The target is MraZ, a transcriptional regulator from Alphaproteobacteria. The site runs across strands and loops rich in lysine and arginine and onto an adjoining helix. The binder is a 92-residue helical miniprotein. Nothing here is measured: the structures and outcomes all come from prediction.

Target sequence: MALFLSTYVNKIDKKGRVSVPARFRAVLAGKGFDSVVLLPTINGDAIDACGMDVMERLLEKIGGFDPLSEDRESFADALMSDAIELPIDGDGRIMIPLDMLKNAGIDGQCAFVGRGDSFQIWQPEAFEVRKKQARARAAGKRAASSQNGGGDND

Starting binder: SLAEELEAAQRRLAELHREADRLDQEYTEVANEEDEAEYEAEEEGIPEDNIPGSRRRQRRGRRIRRKLAPVLRAAKAVELRIELLEWEAKNQ

Here is the predicted structure of the unmutated complex.
């Protein structure tokens, strides 16, 4: 099973062009994709990225919500209106819309952060802050449980 | 033993991933140089098919891709071997 792992920092130009890490392209290609689906995170602090297979699974979960729920309708509307599919060109690059980058606070460089089935695109310093906070929370949980949890340093 | 084979495969995978990352970094540097050259040419009004150094950078990029592809294929093969070894260890 091929997964998106590790973190890469790549330069992004003024037009929004950036190289996708070769190992991430290999995961996508192994699934049969020559594109990546981008979706701003709910908090607006990053961009979620995945193959179409993950997007389809997310849509299936929406189908499991109560059909009368406003939450289902609102989530589906946001997902379908905000998600974009970007082709990966012959040089391994994608063109991220400038407004999407601006809303995520990304300029000049971005971090490609593996998440297993998907990855995220971050402003590098913002990701370092989040990573530090996540480590502090994991350390607190391990101390509170006083048990066999393996520490997660990343 | 099975444990020794699994550890050796994991070490091999790490080596292949490091090599792939090294080659990808070289490729990314070539891509960044081409981006800068395109930007400068656009500012100077130079036609897209006459960007200085572009053919040389394309040749470098092709060389790197030729080296990278077999490394990624080897890494995929080792990943599959690790999956098999883990299954065997679980089913002993």
């Amino acid at each position: 099973m091929a997964l998106f792992l590790s973190t890469y920092v790549n330069k992004i130009d003024k037009k929004g062009r950036v190289s996708v890490p070769a190992r991430f392209r290999a995961v996508l290609a192994g699934k049969g994709f020559d594109s990546v689906v981008l979706l701003p995170t709910i908090n607006g602090d990053a961009i979620d990225a995945c193959g179409m297979d993950v997007m389809e699974r997310l849509l299936e979960k929406i189908g499991g919500f109560d059909p009368l729920s406003e939450d289902r309708e609102s989530f589906a509307d946001a997902l379908m209106s905000d998600a974009i599919e970007l082709p990966i060109d012959g040089d391994g690059r994608i063109m991220i819309p400038l407004d999407m980058l601006k809303n995520a606070g990304i300029d000049g460089q971005c971090a490609f952060v593996g998440r297993g089935d998907s990855f995220q695109i971050w402003q590098p310093e913002a990701f370092e802050v989040r990573k530090k906070q996540a480590r502090a929370r994991a350390a607190g949980k391990r101390a509170a449980s006083s048990q066999n949890g393996g520490g997660d340093n990343d | 033993s099975l444990a020794e084979e699994l550890e050796a495969a994991q070490r091999r995978l790490a080596e292949l991933h490091r090599e792939a990352d090294r080659l990808d970094q070289e490729y990314t540097e070539v891509a960044n140089e081409e981006d800068e050259a395109e930007y400068e040419a656009e500012e100077e009004g130079i036609p897209e098919d006459n960007i200085p150094g572009s053919r040389r950078r394309q040749r470098r990029g092709r060389r790197i891709r030729r080296k990278l592809a077999p490394v990624l294929r080897a890494a995929k093969a080792v990943e599959l071997r690790i999956e098999l070894l883990e299954w065997e260890a679980k089913n002993q």

The binder's first helix supplies most of the starting contacts. Each variant makes one swap in the incumbent, the best design so far, and is judged against it.

E42->Y replaces a first-helix glutamate that forms a salt bridge with the target's K15. The swap is predicted to weaken binding greatly. The binder can no longer be placed reliably, so the tyrosine's contacts are unknown, but losing the charge opposite K15 is a plausible cause.

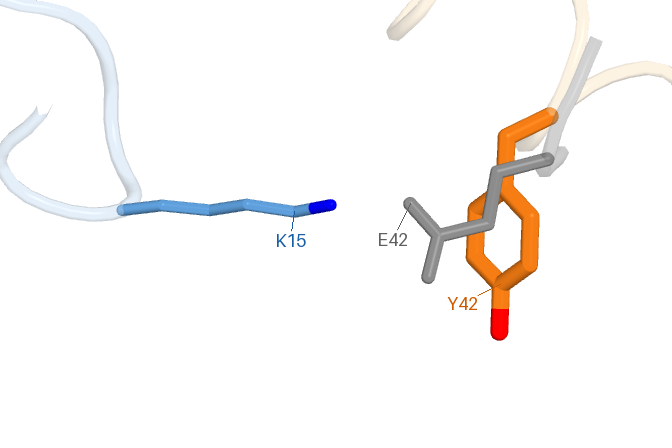
E42->Y beside K15, with the old side chain gray, the new one orange and target residues blue. The close-ups each come from a single predicted structure, whose polar contacts are dashed; the text counts only contacts that most of the models share.

D21->L changes an aspartate earlier in that helix, which rests against the target's Y8, hydrogen-bonds to it and pairs with R23. Predicted affinity falls sharply. Again the docking is uncertain. Leucine is similar in size but offers neither charge nor hydrogen bonding, which this spot probably needs.

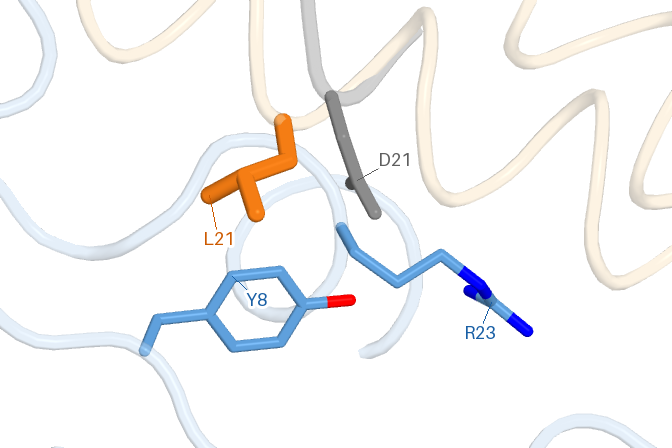
D21->L with the target's Y8 and R23.

E38->D shortens the first-helix side chain that pairs with the target's R17. This variant comes out behind in the prediction. The aspartate keeps the charge but only grazes R17, apparently lacking the reach for a salt bridge.

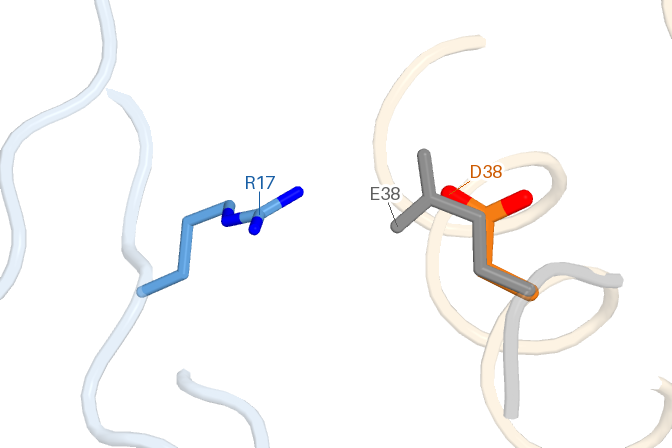
E38->D near the target's R17.

G61->K adds a side chain in the second helix, where glycine has no lasting contact with the target. The result is a large predicted gain, and this variant becomes the incumbent. The lysine forms a salt bridge with the target's D91, an acidic loop residue on a largely basic surface. That pairing likely explains the gain, though replacing glycine may also steady the helix.

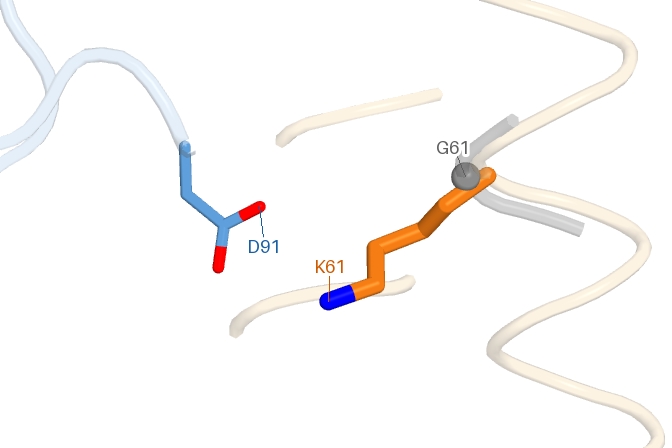
G61->K and the target's D91.

K76->M alters a second-helix lysine that only brushes the target's A2. The swap is predicted to be deleterious. Methionine makes no persistent contact, and so small a change at the interface does not explain the loss.

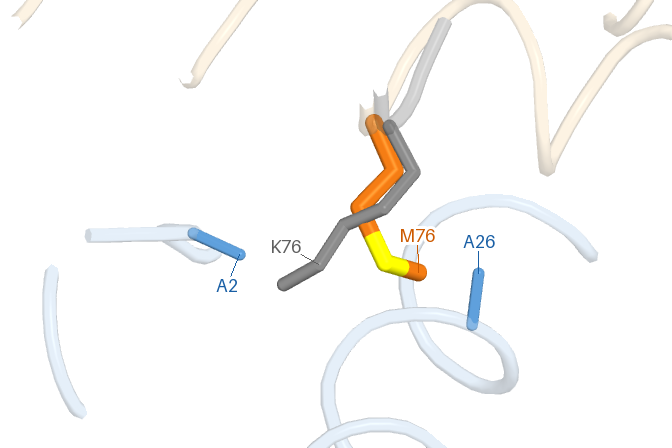
K76->M with the target's A2 and A26.

D35->A trims a first-helix aspartate that bridges the target's R17 and R93 while lying near the like-charged D13. A large predicted loss follows. Alanine merely skims D13. The binder's Y27 gains a hydrogen bond to the backbone of D91, and its T28 meets N10, but these evidently cannot make up for leaving the arginines without a partner here.

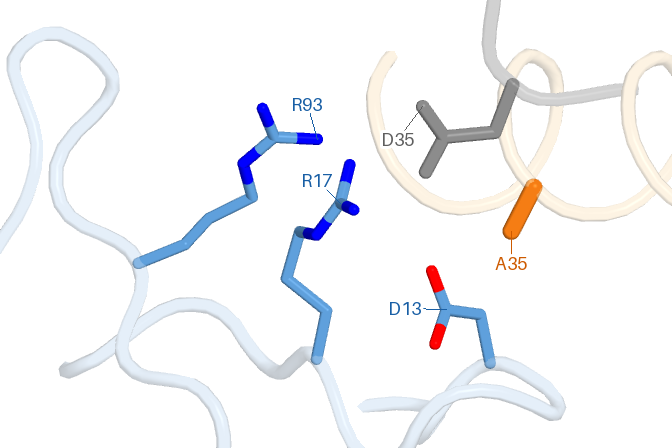
D35->A among the target's D13, R17 and R93.

A31->N, a helical turn away, enlarges an alanine that in the incumbent lightly touches the target's R93. It is predicted to strengthen binding and is carried forward. The asparagine lies against R93 and hydrogen-bonds to S19 and the backbone of D91, while the binder's Y27 shifts its hydrogen bond from the D91 side chain to the backbone. An amide can both donate and accept hydrogen bonds, which seems to suit this polar patch.

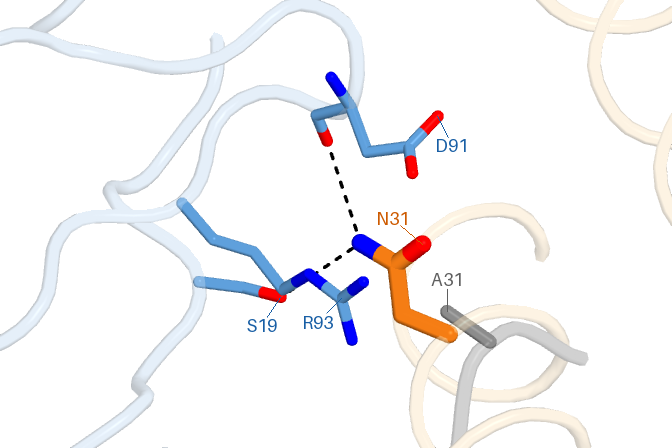
A31->N with the target's S19, D91 and R93.

D35->W puts a bulky ring in place of the aspartate that bridges the target's R17 and R93. Predicted affinity is essentially unchanged, and the incumbent stays. Tryptophan spreads over D13, R17, V18 and R93, and the binder's D24 gains contact with P21. Aromatic rings pack well against arginine, so this broad contact may repay the lost salt bridges as alanine cannot.

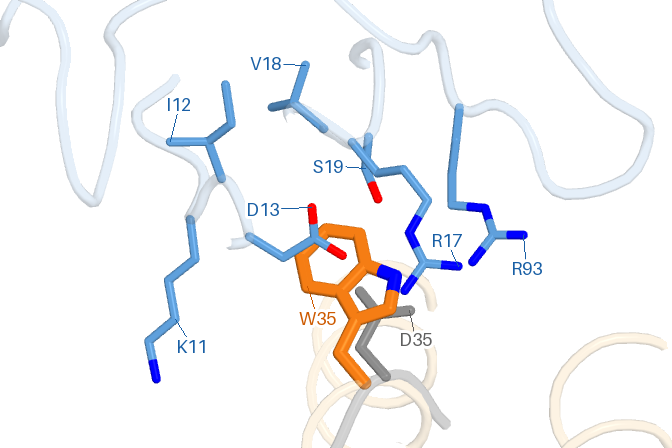
D35->W with nearby target residues, including D13, R17, V18 and R93.

H17->Y exchanges a first-helix histidine that leans on the target's R23 and hydrogen-bonds to it. The swap is predicted to be neutral and is not kept. Tyrosine retains the packing without the hydrogen bond, while the binder's D24 picks up P21 and its E79 picks up M1. A ring against R23 may be enough here.

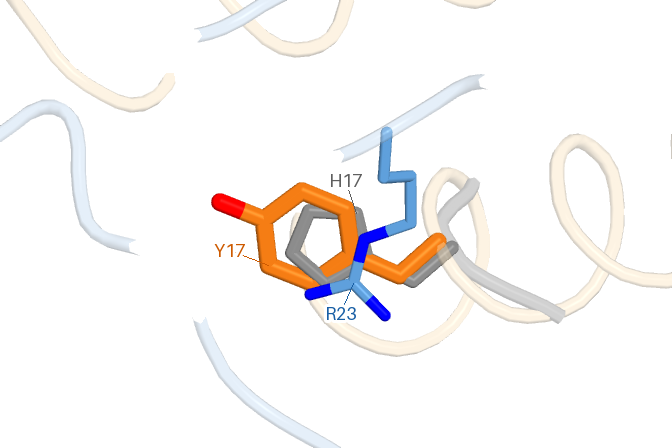
H17->Y beside the target's R23.

D21->V places a branched, nonpolar side chain where aspartate engages the target's Y8 and R23. It comes out far behind in the prediction. As with leucine, no dependable arrangement of the complex emerges. Both results suggest a need for polar contacts, and valine's poor fit to helices may add to the cost.

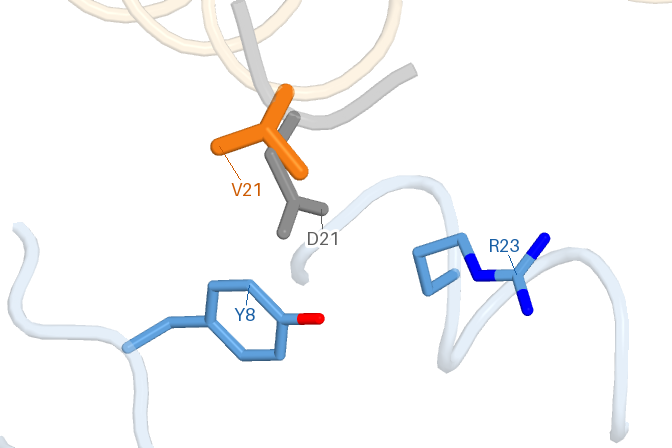
D21->V with the target's Y8 and R23.

Y39->N replaces a first-helix tyrosine that lies against the target's K14. Predicted affinity rises, making this the incumbent. Asparagine keeps the K14 contact and adds a hydrogen bond to D13. The binder's E43 now pairs with K14 and its D35 settles against R17, although its L72 leaves A26. The smaller side chain probably lets this stretch fit the charged loop more closely.

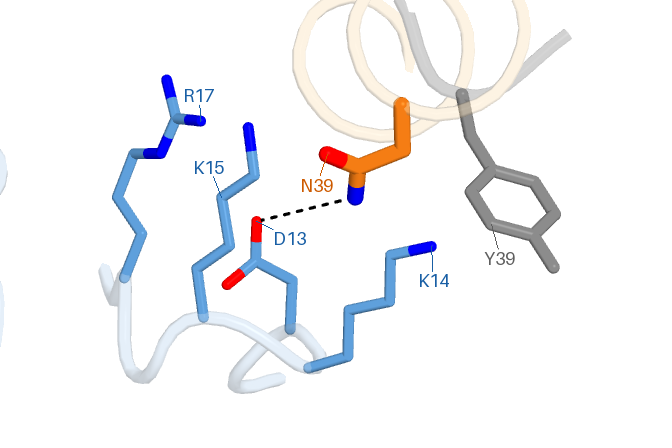
Y39->N with the target's D13, K14, K15 and R17.

N31->A restores the original alanine, removing an amide that touches the target's R93 and bonds to S19 and the D91 backbone. This is predicted to weaken binding substantially. Alanine scarcely reaches R93, and other binder residues let go too: Y27 loses its bond to the D91 backbone, T28 its contact with S19, and N39 its bond to D13. N31 thus appears to hold its neighbors in position.

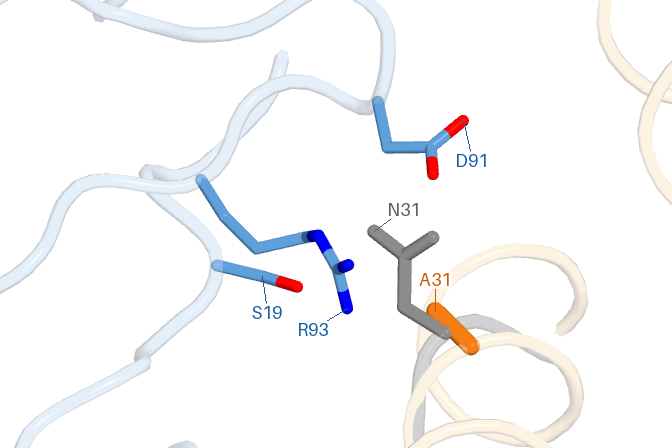
N31->A with the target's S19, D91 and R93.

E38->S removes the charge that pairs with the target's R17. The prediction shows neither gain nor loss, so glutamate stays. Serine hardly meets R17, and the binder's E36 loses a salt bridge to K11. The R17 pairing is therefore apparently dispensable in this incumbent, and short reach alone cannot account for the earlier aspartate result. The intervening swaps may matter, but the contacts do not settle it.

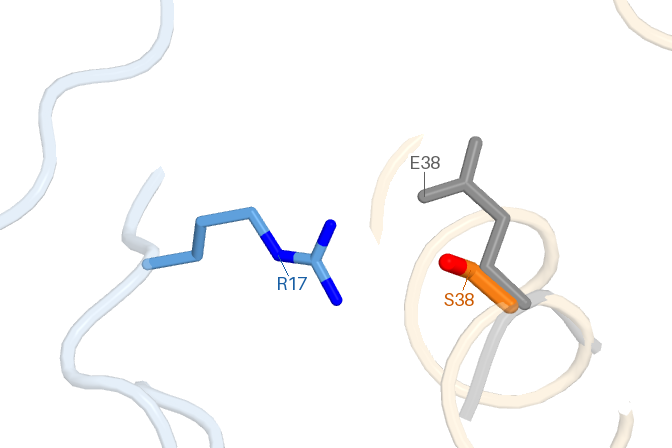
E38->S near the target's R17.

T28->E lengthens and charges a first-helix residue that sits against the target's S19. The outcome is a predicted loss. Glutamate hydrogen-bonds to S19 and touches N10, but the binder's D35 no longer packs against R17, its E36 parts from K11 and its N39 loses the bond to D13. The longer side chain may nudge the helix out of place.

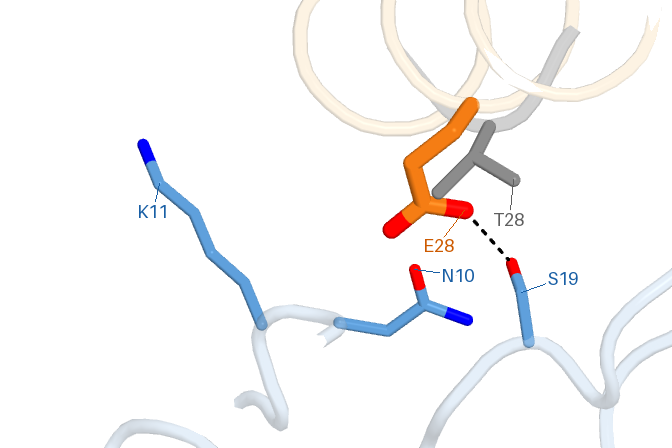
T28->E with the target's N10, K11 and S19.

D24->F replaces a first-helix aspartate that nestles against the target's P21 and A22 and hydrogen-bonds to the A22 backbone. Predicted affinity falls steeply. Phenylalanine keeps only the packing on A22, while the binder's H17 loses its bond to R23 and its D21 loses Y8. New hydrogen bonds from the binder's Y27 to D91 and N31 to R93 do not compensate. The ring probably displaces this end of the helix.

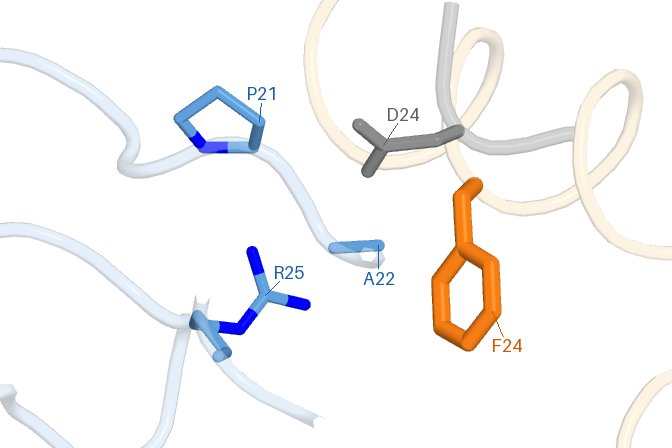
D24->F with the target's P21, A22 and R25.

D21->N keeps the shape but drops the charge of the aspartate that engages the target's Y8 and R23. The variant comes out behind in the prediction. Asparagine makes only glancing contact with either residue, though the binder's N39 gains a hydrogen bond to R17. The penalty is milder than with leucine or valine, suggesting that polarity helps but the full interaction needs the charge.

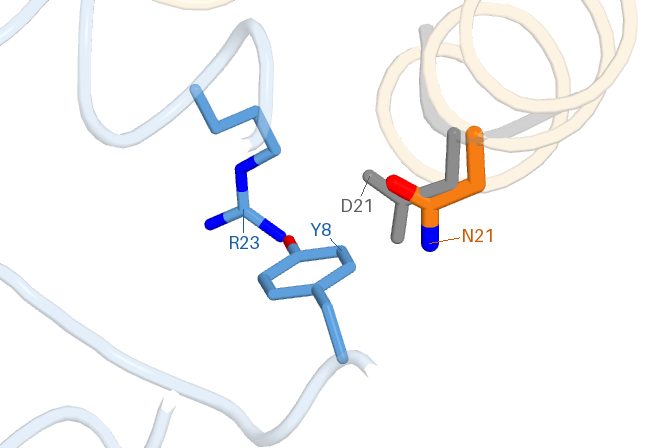
D21->N with the target's Y8 and R23.

The best design overall carries A31->N/Y39->N/G61->K. It comes out far ahead of the start in the prediction, with a confidently modelled interface.

Final binder: SLAEELEAAQRRLAELHREADRLDQEYTEVNNEEDEAENEAEEEGIPEDNIPGSRRRQRRKRRIRRKLAPVLRAAKAVELRIELLEWEAKNQ

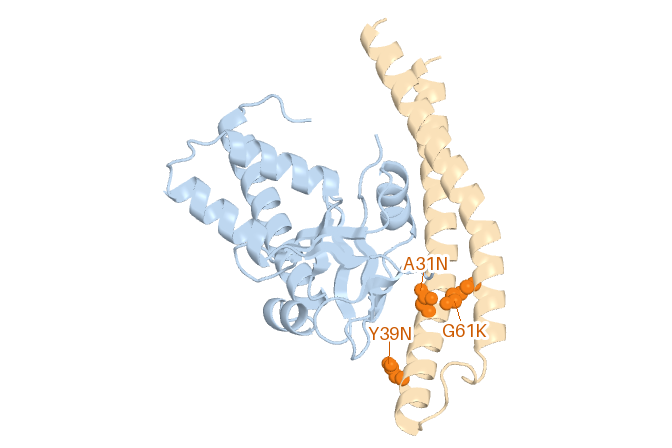
The final complex, with the target pale blue, the binder pale orange and side chains that differ from the start as orange spheres.

For this target, the predictions favor a helix lined with acidic and compact polar side chains. The binder's D21 should face Y8 and R23, D24 the backbone of A22, and E42 the loop residue K15. Asparagine is favored at position 31, bonding to S19 and the D91 backbone, and at 39, bonding to D13. From the second helix, a lysine at 61 complements D91. Position 35 needs to engage R17 and R93, through either aspartate's charge or tryptophan's broad ring. There is also latitude for tyrosine at 17 and serine at 38.

The predictions disfavor uncharged residues at 21, aromatic replacements at 24 and 42, alanine at 31 or 35, glutamate at 28, aspartate at 38 and methionine at 76. A new contact is best judged together with what it does to the others along the helix.